The target is a DUF4258 domain-containing protein from Planctomycetota.

Target sequence: MNLHDALIDWDEPDDENSNTGHIAEHGLTPDEVESALFDGDTTFDVSDSSGRPIAFGKTVTGRFIAIVFEVLNIADPLIVRPITAYEVSEPRK

Starting nanobody, numbered sequentially along the chain: QVKLEESGGGLVQAGRSLRLSCAASEHLSRFLVMGWFRQAPGKERESVAVIFLNGLLTSYADSVKGRFTISRDNAKKTLYLQMNSLKPEDTAVYYCAAGRLGLRGRWSWGQGTQVTVSS

Backbone model:
């Protein structure tokens, strides 16, 4: 397993059904999504509805978001692809 | 400041089994990935087994496939390595590690536990 930071797979913004377009529908940018993915307090789970990996974290812009993603490569390098992301209520605790 | 503490190592005859445990100080949801690594004297540290989330994906070194099983118990905050059919070449210090997506290669590491397999 490579211990360096994961690479994030983003589509070109103008591609039909691009993941950048999907997050933009929720008012989010790739930079915000990446800031939440790499935040030290971010937690990870499996989505009940889709069975896909999901992350919950805070963007550098102060928004708490859920990020549904997939793992494209698990070995050298680790590559993840965001599918969608949206703002959610931050749990108290 | 996640703390990881390994246990279950020791001296064992070839062909026997050991189960390693790694207790975490935090809920395992803090980590996308957890794993077991090992380092034999004079060799580089190598990946043994890796588990994503609750077992969505697992990966094993070729040398341990079919003999070792990685698992985790979120309620106990514990990662396990079941090591069956041990061989002298499995002799090493075994390290528990846990990682997020992006801490510049900053995995959290345990102190290691010695496993010695005698022929």
């Amino acid at each position: 397993m490579n211990l360096h930071d994961a690479l994030i797979d983003w589509d070109e913004p103008d591609d039909e059904n691009s993941n950048t377009g999907h997050i933009a529908e929720h008012g989010l940018t790739p930079d915000e999504v990446e800031s939440a993915l790499f935040d030290g307090d971010t937690t990870f789970d499996v989505s009940d509805s889709s069975g896909r990996p999901i992350a919950f974290g805070k963007t550098v812009t102060g928004r708490f978001i859920a990020i549904v993603f997939e793992v494209l490569n698990i070995a050298d390098p680790l590559i993840v692809r965001p599918i969608t992301a949206y703002e959610v209520s931050e749990p108290r605790k | 400041q996640v703390k990881l503490e390994e246990s279950g190592g020791g001296l064992v005859q070839a062909g026997r089994s050991l189960r390693l445990s790694c207790a975490a100080s935090e809920h395992l949801s803090r980590f996308l990935v957890m794993g077991w690594f090992r380092q034999a004297p004079g060799k580089e540290r190598e990946s043994v087994a890796v588990i994503f989330l609750n077992g969505l994906l697992t990966s094993y070194a070729d040398s341990v496939k079919g003999r070792f099983t990685i698992s985790r118990d979120n309620a106990k905050k514990t990662l396990y390595l079941q090591m069956n059919s041990l061989k002298p070449e499995d002799t090493a210090v075994y390290y528990c590690a846990a990682g997020r997506l992006g801490l510049r290669g900053r995995w959290s590491w345990g102190q290691g536990t010695q496993v010695t397999v005698s022929s």

All structures and outcomes here are computed rather than measured, and real binding may differ.

## Candidate 1

Q: The starting nanobody is our template, the best design so far. What happens with threonine in place of its Ser29 and lysine in place of Leu32, both in CDR1?

A: The candidate ranks lower, and the template stays. In the template, Ser29 makes a backbone hydrogen bond with target Phe44, and Leu32 rests on target Phe44 and Phe69. The candidate has no reliable pose, perhaps because a charge sits poorly between those rings.

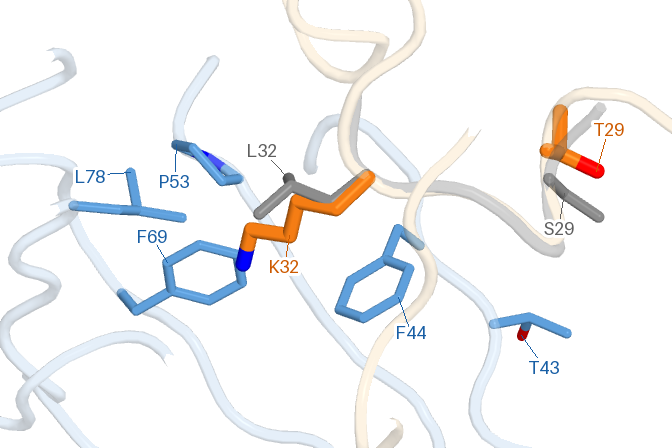
Lys32 and Thr29 overlaid on the template's pose near target Phe44 and Phe69, with old side chains gray, new ones orange and target residues blue. The close-ups each come from a single predicted structure, whose polar contacts are dashed; a bond that most other predictions lack is treated as absent in the text.

## Candidate 2

Q: What about asparagine in place of Leu32, phenylalanine in place of Leu57 (CDR2) and tryptophan in place of Leu101 (CDR3)?

A: These are predicted to be deleterious and are dropped. All three leucines cover hydrophobic target surface: Leu57 meets Val71 and Ile74, while Leu101 nestles among Ala6, Leu37, Phe38, Phe44 and Val80. Added polarity or bulk could be responsible, but the pose is too uncertain to say.

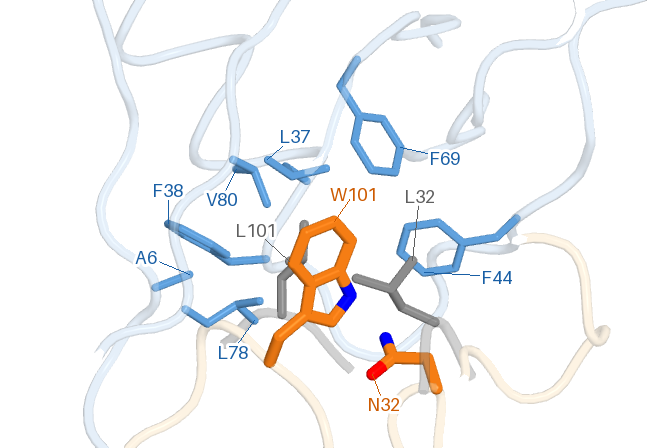
Trp101 and Asn32 with target Leu37, Phe38, Phe44 and Phe69.

## Candidate 3

Q: Suppose methionine goes in place of Arg30 (CDR1) and tyrosine in place of Leu53 (CDR2)?

A: The pair is inferior by the score, so the template stands. Arg30 forms a salt bridge with target Asp41 and a hydrogen bond to the Gly40 backbone, which methionine's side chain cannot replicate. Tyrosine may crowd Leu53's site on target Phe44, Val46 and Pro53, though no dependable pose emerges.

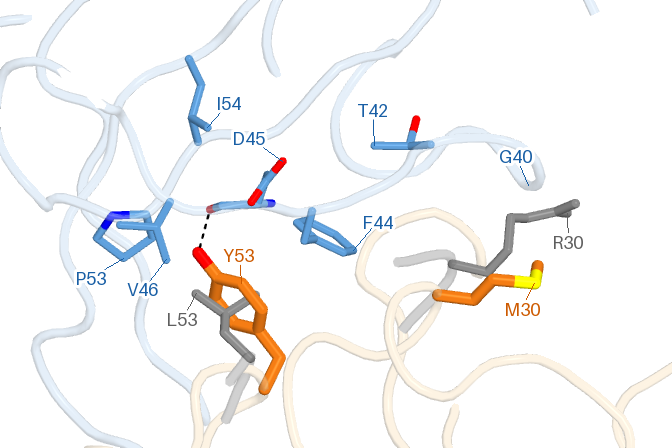
Tyr53 and Met30 with target Gly40, Phe44, Val46 and Pro53.

## Candidate 4

Q: How does CDR2 fare with isoleucine in place of Phe52 and valine in place of Leu56?

A: Predicted affinity is much higher, and this becomes the template. Ile52 packs against target Ile74, which Phe52 only grazed, while Val56 gives up leucine's contact with target Pro53 and brushes Val46. Binder Val50 and Arg104 also gain contacts, with target Ile74 and Asp5 respectively. Smaller side chains may let the nanobody settle more snugly.

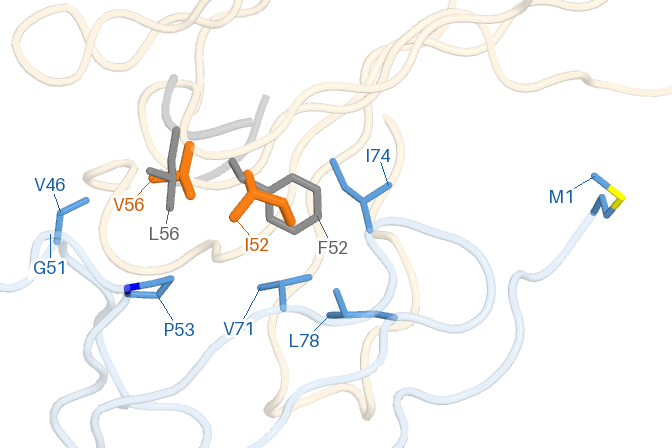
Ile52 and Val56 with target Val46, Pro53 and Ile74.

## Candidate 5

Q: And asparagine in place of Ile52, with glutamine in place of Arg104 in CDR3?

A: This is expected to hurt greatly and is discarded. Asparagine is a poor hydrophobic partner for target Ile74. Arg104 lies against target Asp5 and bonds backbone to backbone with Ala6, and glutamine removes its charge. Either could explain why no convincing pose is found.

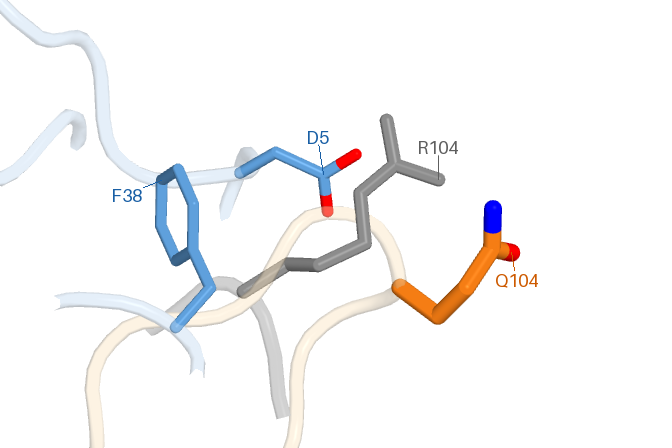
Gln104 overlaid on the template's pose beside target Asp5 and Phe38.

## Candidate 6

Q: What follows from lysine in place of Leu32 and histidine in place of Leu53?

A: The candidate ranks far lower and is set aside. Both leucines touch target Phe44, so polar replacements probably undermine that hydrophobic patch from two sides. Again the pose is unresolved.

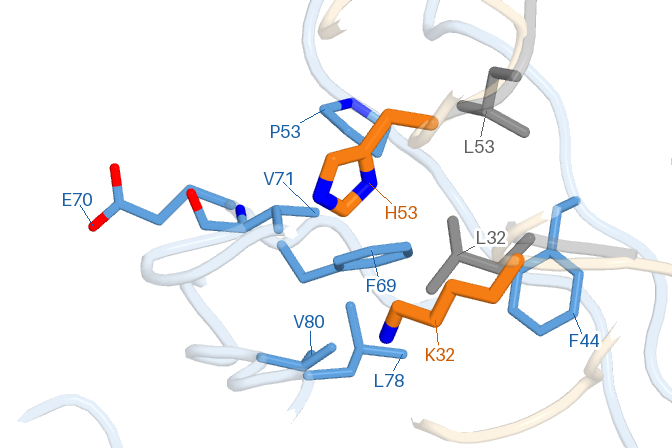
Lys32 and His53 overlaid on the template's pose near target Phe44, Pro53 and Phe69.

## Candidate 7

Q: What if we put valine in place of Leu53 and serine in place of Leu103 in CDR3?

A: Predicted affinity is lower, and neither is kept. Val53 retains target Phe44 and Val46, trading Pro53 for Asp45. Position 103 has no steady contact before or after, yet binder Leu101 loses target Phe44 and Arg104 loses Asp5. Serine may alter the loop's shape.

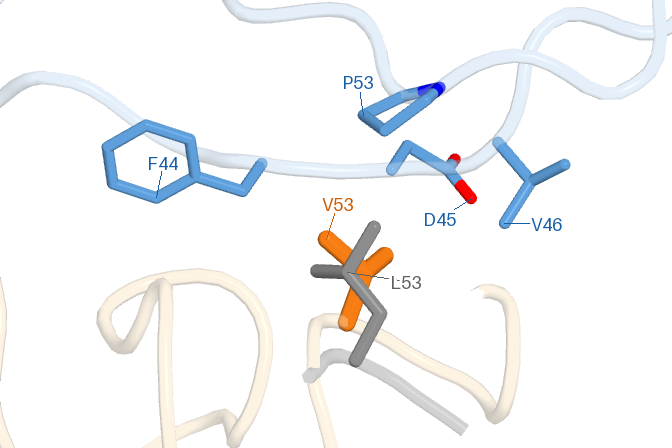
Val53 with target Phe44, Asp45, Val46 and Pro53.

## Candidate 8

Q: Now consider glycine in place of Leu53, leucine in place of Val56 and serine in place of Gly102 in CDR3. What results?

A: The combination is far inferior by the score, leaving the template unchanged. Gly53 has no side chain to cover target Phe44, and binder Ile52 loses target Ile74. Leu56 packs on target Val46, but this and other new contacts apparently cannot compensate. Ser102, like glycine, only skims the target.

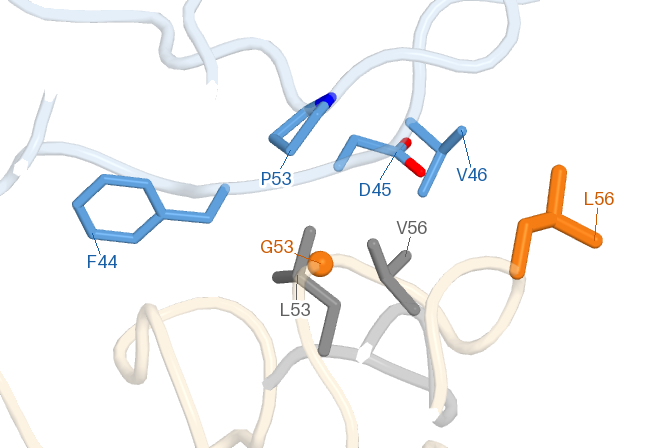
Gly53 and Leu56 with target Phe44, Val46 and Pro53.

## Candidate 9

Q: How about tyrosine in place of Arg30, valine in place of Leu53 and leucine in place of Gly99 in CDR3?

A: These are predicted to be beneficial and form the new template. Tyr30 exchanges arginine's polar bonds for packing on target Asp41 and Thr43. Leu99 reaches target Leu78, where glycine had no steady contact. Val53 makes the same contacts as in candidate 7, which suggests, without proving, that the gain lies in the other two replacements.

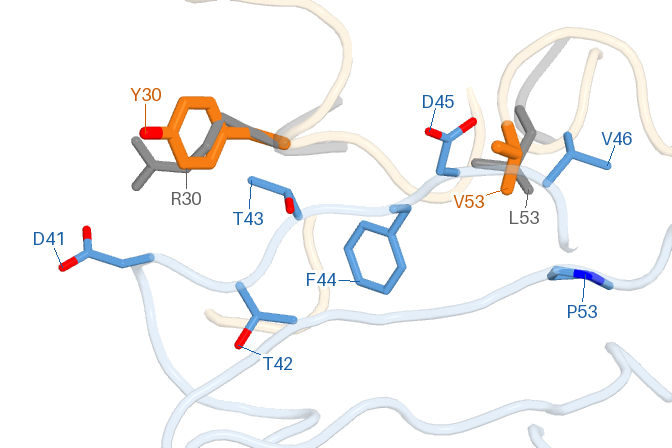
Tyr30 and Val53 with target Asp41, Thr43, Phe44 and Val46.

## Candidate 10

Q: What comes of histidine in place of both Ser29 and Val56, plus threonine in place of framework Trp107?

A: The candidate ranks much lower and is not retained. His29 preserves serine's contacts. His56 loses target Val46 but hydrogen-bonds to the Gly51 backbone, and Thr107 touches target Leu3 instead of Asn2. CDR3's loosened grip may matter more: Leu101 loses target Leu37, and Arg104 loses Asp5 and Ala6.

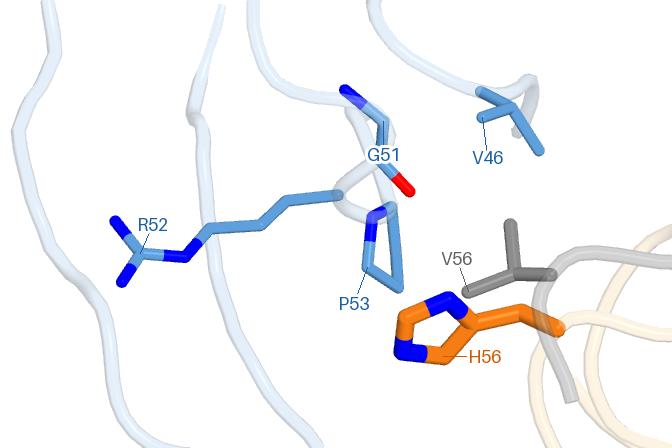
His56 with target Val46, Gly51 and Pro53.

## Candidate 11

Q: What of lysine in place of Ser29 and histidine in place of Leu32?

A: Predicted affinity is far lower, so the template holds. Leu32 now touches target Val71 as well as Phe44 and Phe69. Every polar residue tried here comes with an uncertain pose, suggesting a hydrophobic requirement, although none is tested alone.

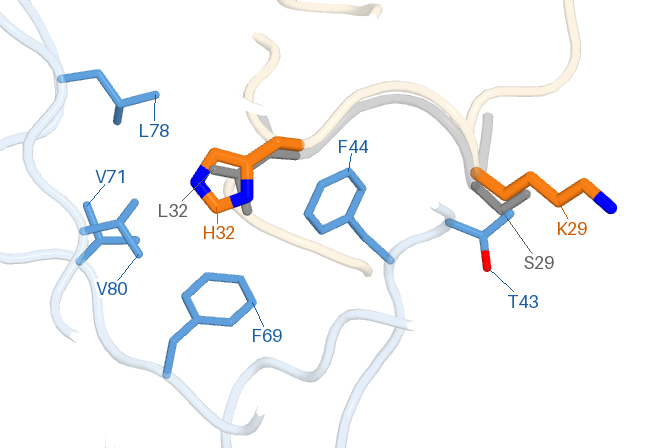
His32 and Lys29 with target Thr43, Phe44, Phe69 and Val71.

## Candidate 12

Q: Where do glycine in place of Ser29, lysine in place of Gly102 and serine in place of Arg104 leave us?

A: They are predicted to be strongly deleterious and are dropped. Gly29 keeps the backbone bond but loses target Thr43, and Lys102 makes only glancing contact. Ser104 gives up arginine's hold on target Phe38 and Ala6 and hardly reaches Asp5. Binder Arg106 also loses its salt bridge to Asp5, so this CDR3 anchor seems weakened.

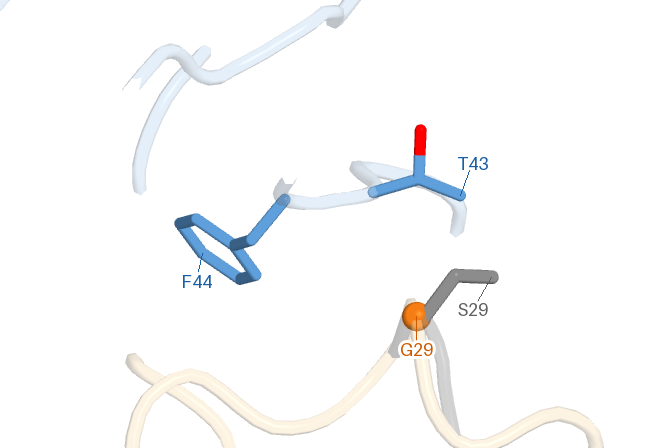
Gly29 with target Thr43 and Phe44.

## Candidate 13

Q: What happens with phenylalanine in place of Ser29 and tyrosine in place of Leu101?

A: The pair is expected to hurt badly and is not adopted. Leu101 fits among target Leu37, Phe38, Phe44 and Leu78. As with tryptophan earlier, an aromatic here comes without a trustworthy pose. The site may be too tight, though Phe29 could also contribute.

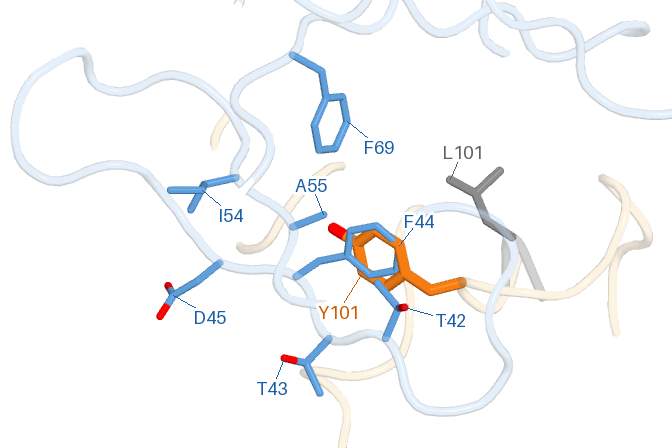
Tyr101 overlaid on the template's pose near target Phe44 and Phe69.

## Candidate 14

Q: And glutamate in place of Leu57, with serine in place of Gly102?

A: This is superior by the score and becomes the template. Position 57, by now, has no steady target contact with either side chain. Ser102 skims target Leu37 through Gly40 just as glycine did. The contacts do not explain the gain.

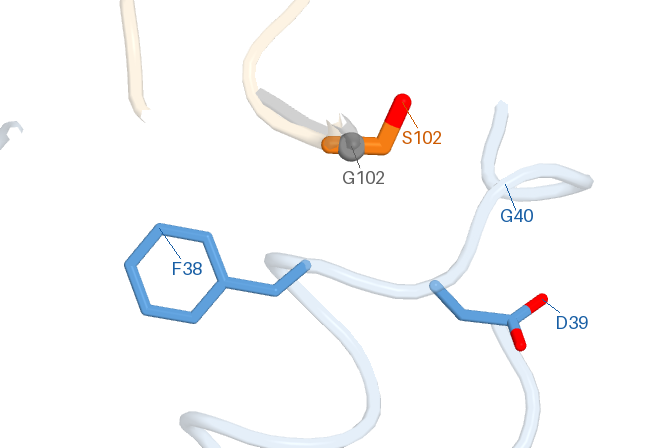
Ser102 with target Phe38, Asp39 and Gly40.

## Candidate 15

Q: How do proline in place of Tyr30 and threonine in place of Asn54 in CDR2 compare?

A: They rank far lower and are discarded. Pro30 loses tyrosine's packing on target Asp41 and Thr43, and may distort CDR1. Thr54 packs on target Val46 and Pro53, where asparagine only grazed Val46, but binder Val53 and Val56 both lose Val46.

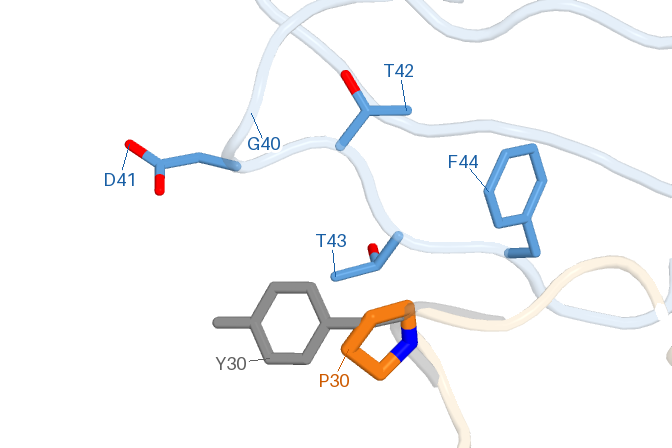
Pro30 with target Asp41, Thr42, Thr43 and Phe44.

## Candidate 16

Q: What about arginine in place of Tyr30 and valine in place of Ile52?

A: Predicted affinity is lower, and the template remains. Arg30 regains its salt bridge with target Asp41 but misses Thr43. The shorter Val52 keeps target Ile74 and loses Val71, as does binder Leu32. The lost packing may outweigh the charge pair.

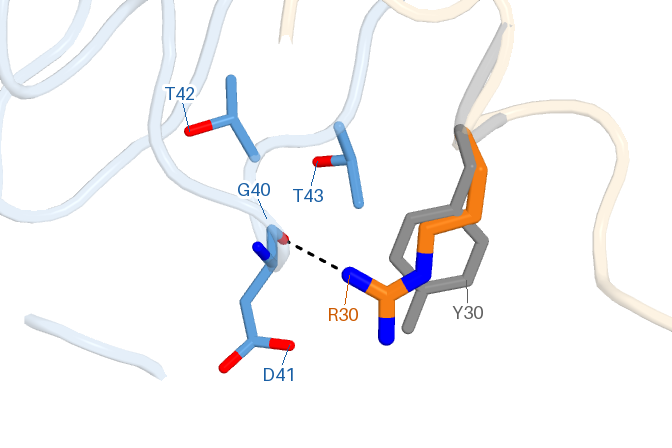
Arg30 with target Asp41 and Thr43.

## Candidate 17

Q: Suppose arginine in place of Tyr30 comes with alanine in place of Leu99?

A: This is inferior by the score and is not kept. Arg30 bonds to target Gly40 and Asp41 but again misses Thr43. Ala99 cannot reach target Leu78, though binder Leu32 picks it up. Both replacements undo contacts from candidate 9, so their effects remain entangled.

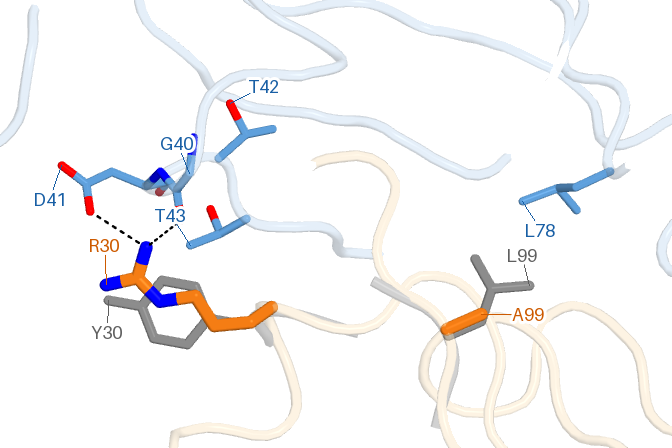
Arg30 and Ala99 with target Gly40, Asp41, Thr43 and Leu78.

## What the target wants

Candidate 14 is the best overall, ranking far above the start with a confidently predicted interface. It carries Tyr30, Ile52, Val53, Val56, Glu57, Leu99 and Ser102.

Its sequence: QVKLEESGGGLVQAGRSLRLSCAASEHLSYFLVMGWFRQAPGKERESVAVIIVNGVETSYADSVKGRFTISRDNAKKTLYLQMNSLKPEDTAVYYCAALRLSLRGRWSWGQGTQVTVSS

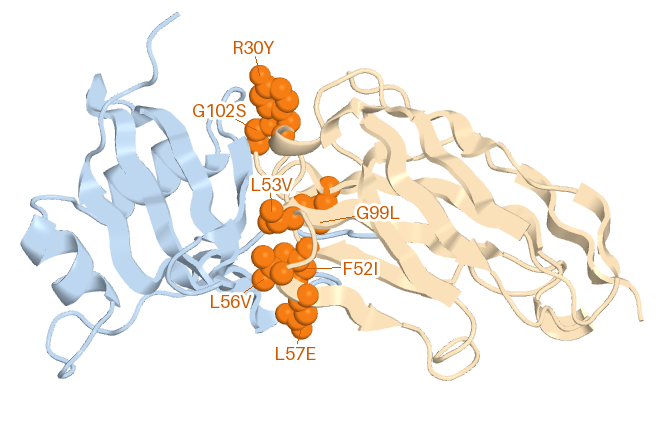
The final complex, with the target pale blue, the binder pale orange and side chains that differ from the start as orange spheres.

Replacements always come in groups, so lessons about single positions are inferences. The predictions favor aliphatic side chains over the target's hydrophobic surface. Binder Leu32, Val53 and Leu101 surround target Phe44, Ile52 covers Val71 and Ile74, Val56 meets Val46 and Pro53, and Leu99 reaches Leu78.

Around this core, they favor Ser29 bonded to the target's Phe44 backbone, Tyr30 against Asp41 and Thr43, Arg100 bonded to Gly40, and Arg104 and Arg106 beside Asp5. They disfavor polar residues at binder positions 32 and 52, aromatics at 53 and 101, glycine at 53, proline at 30 and the loss of Arg104.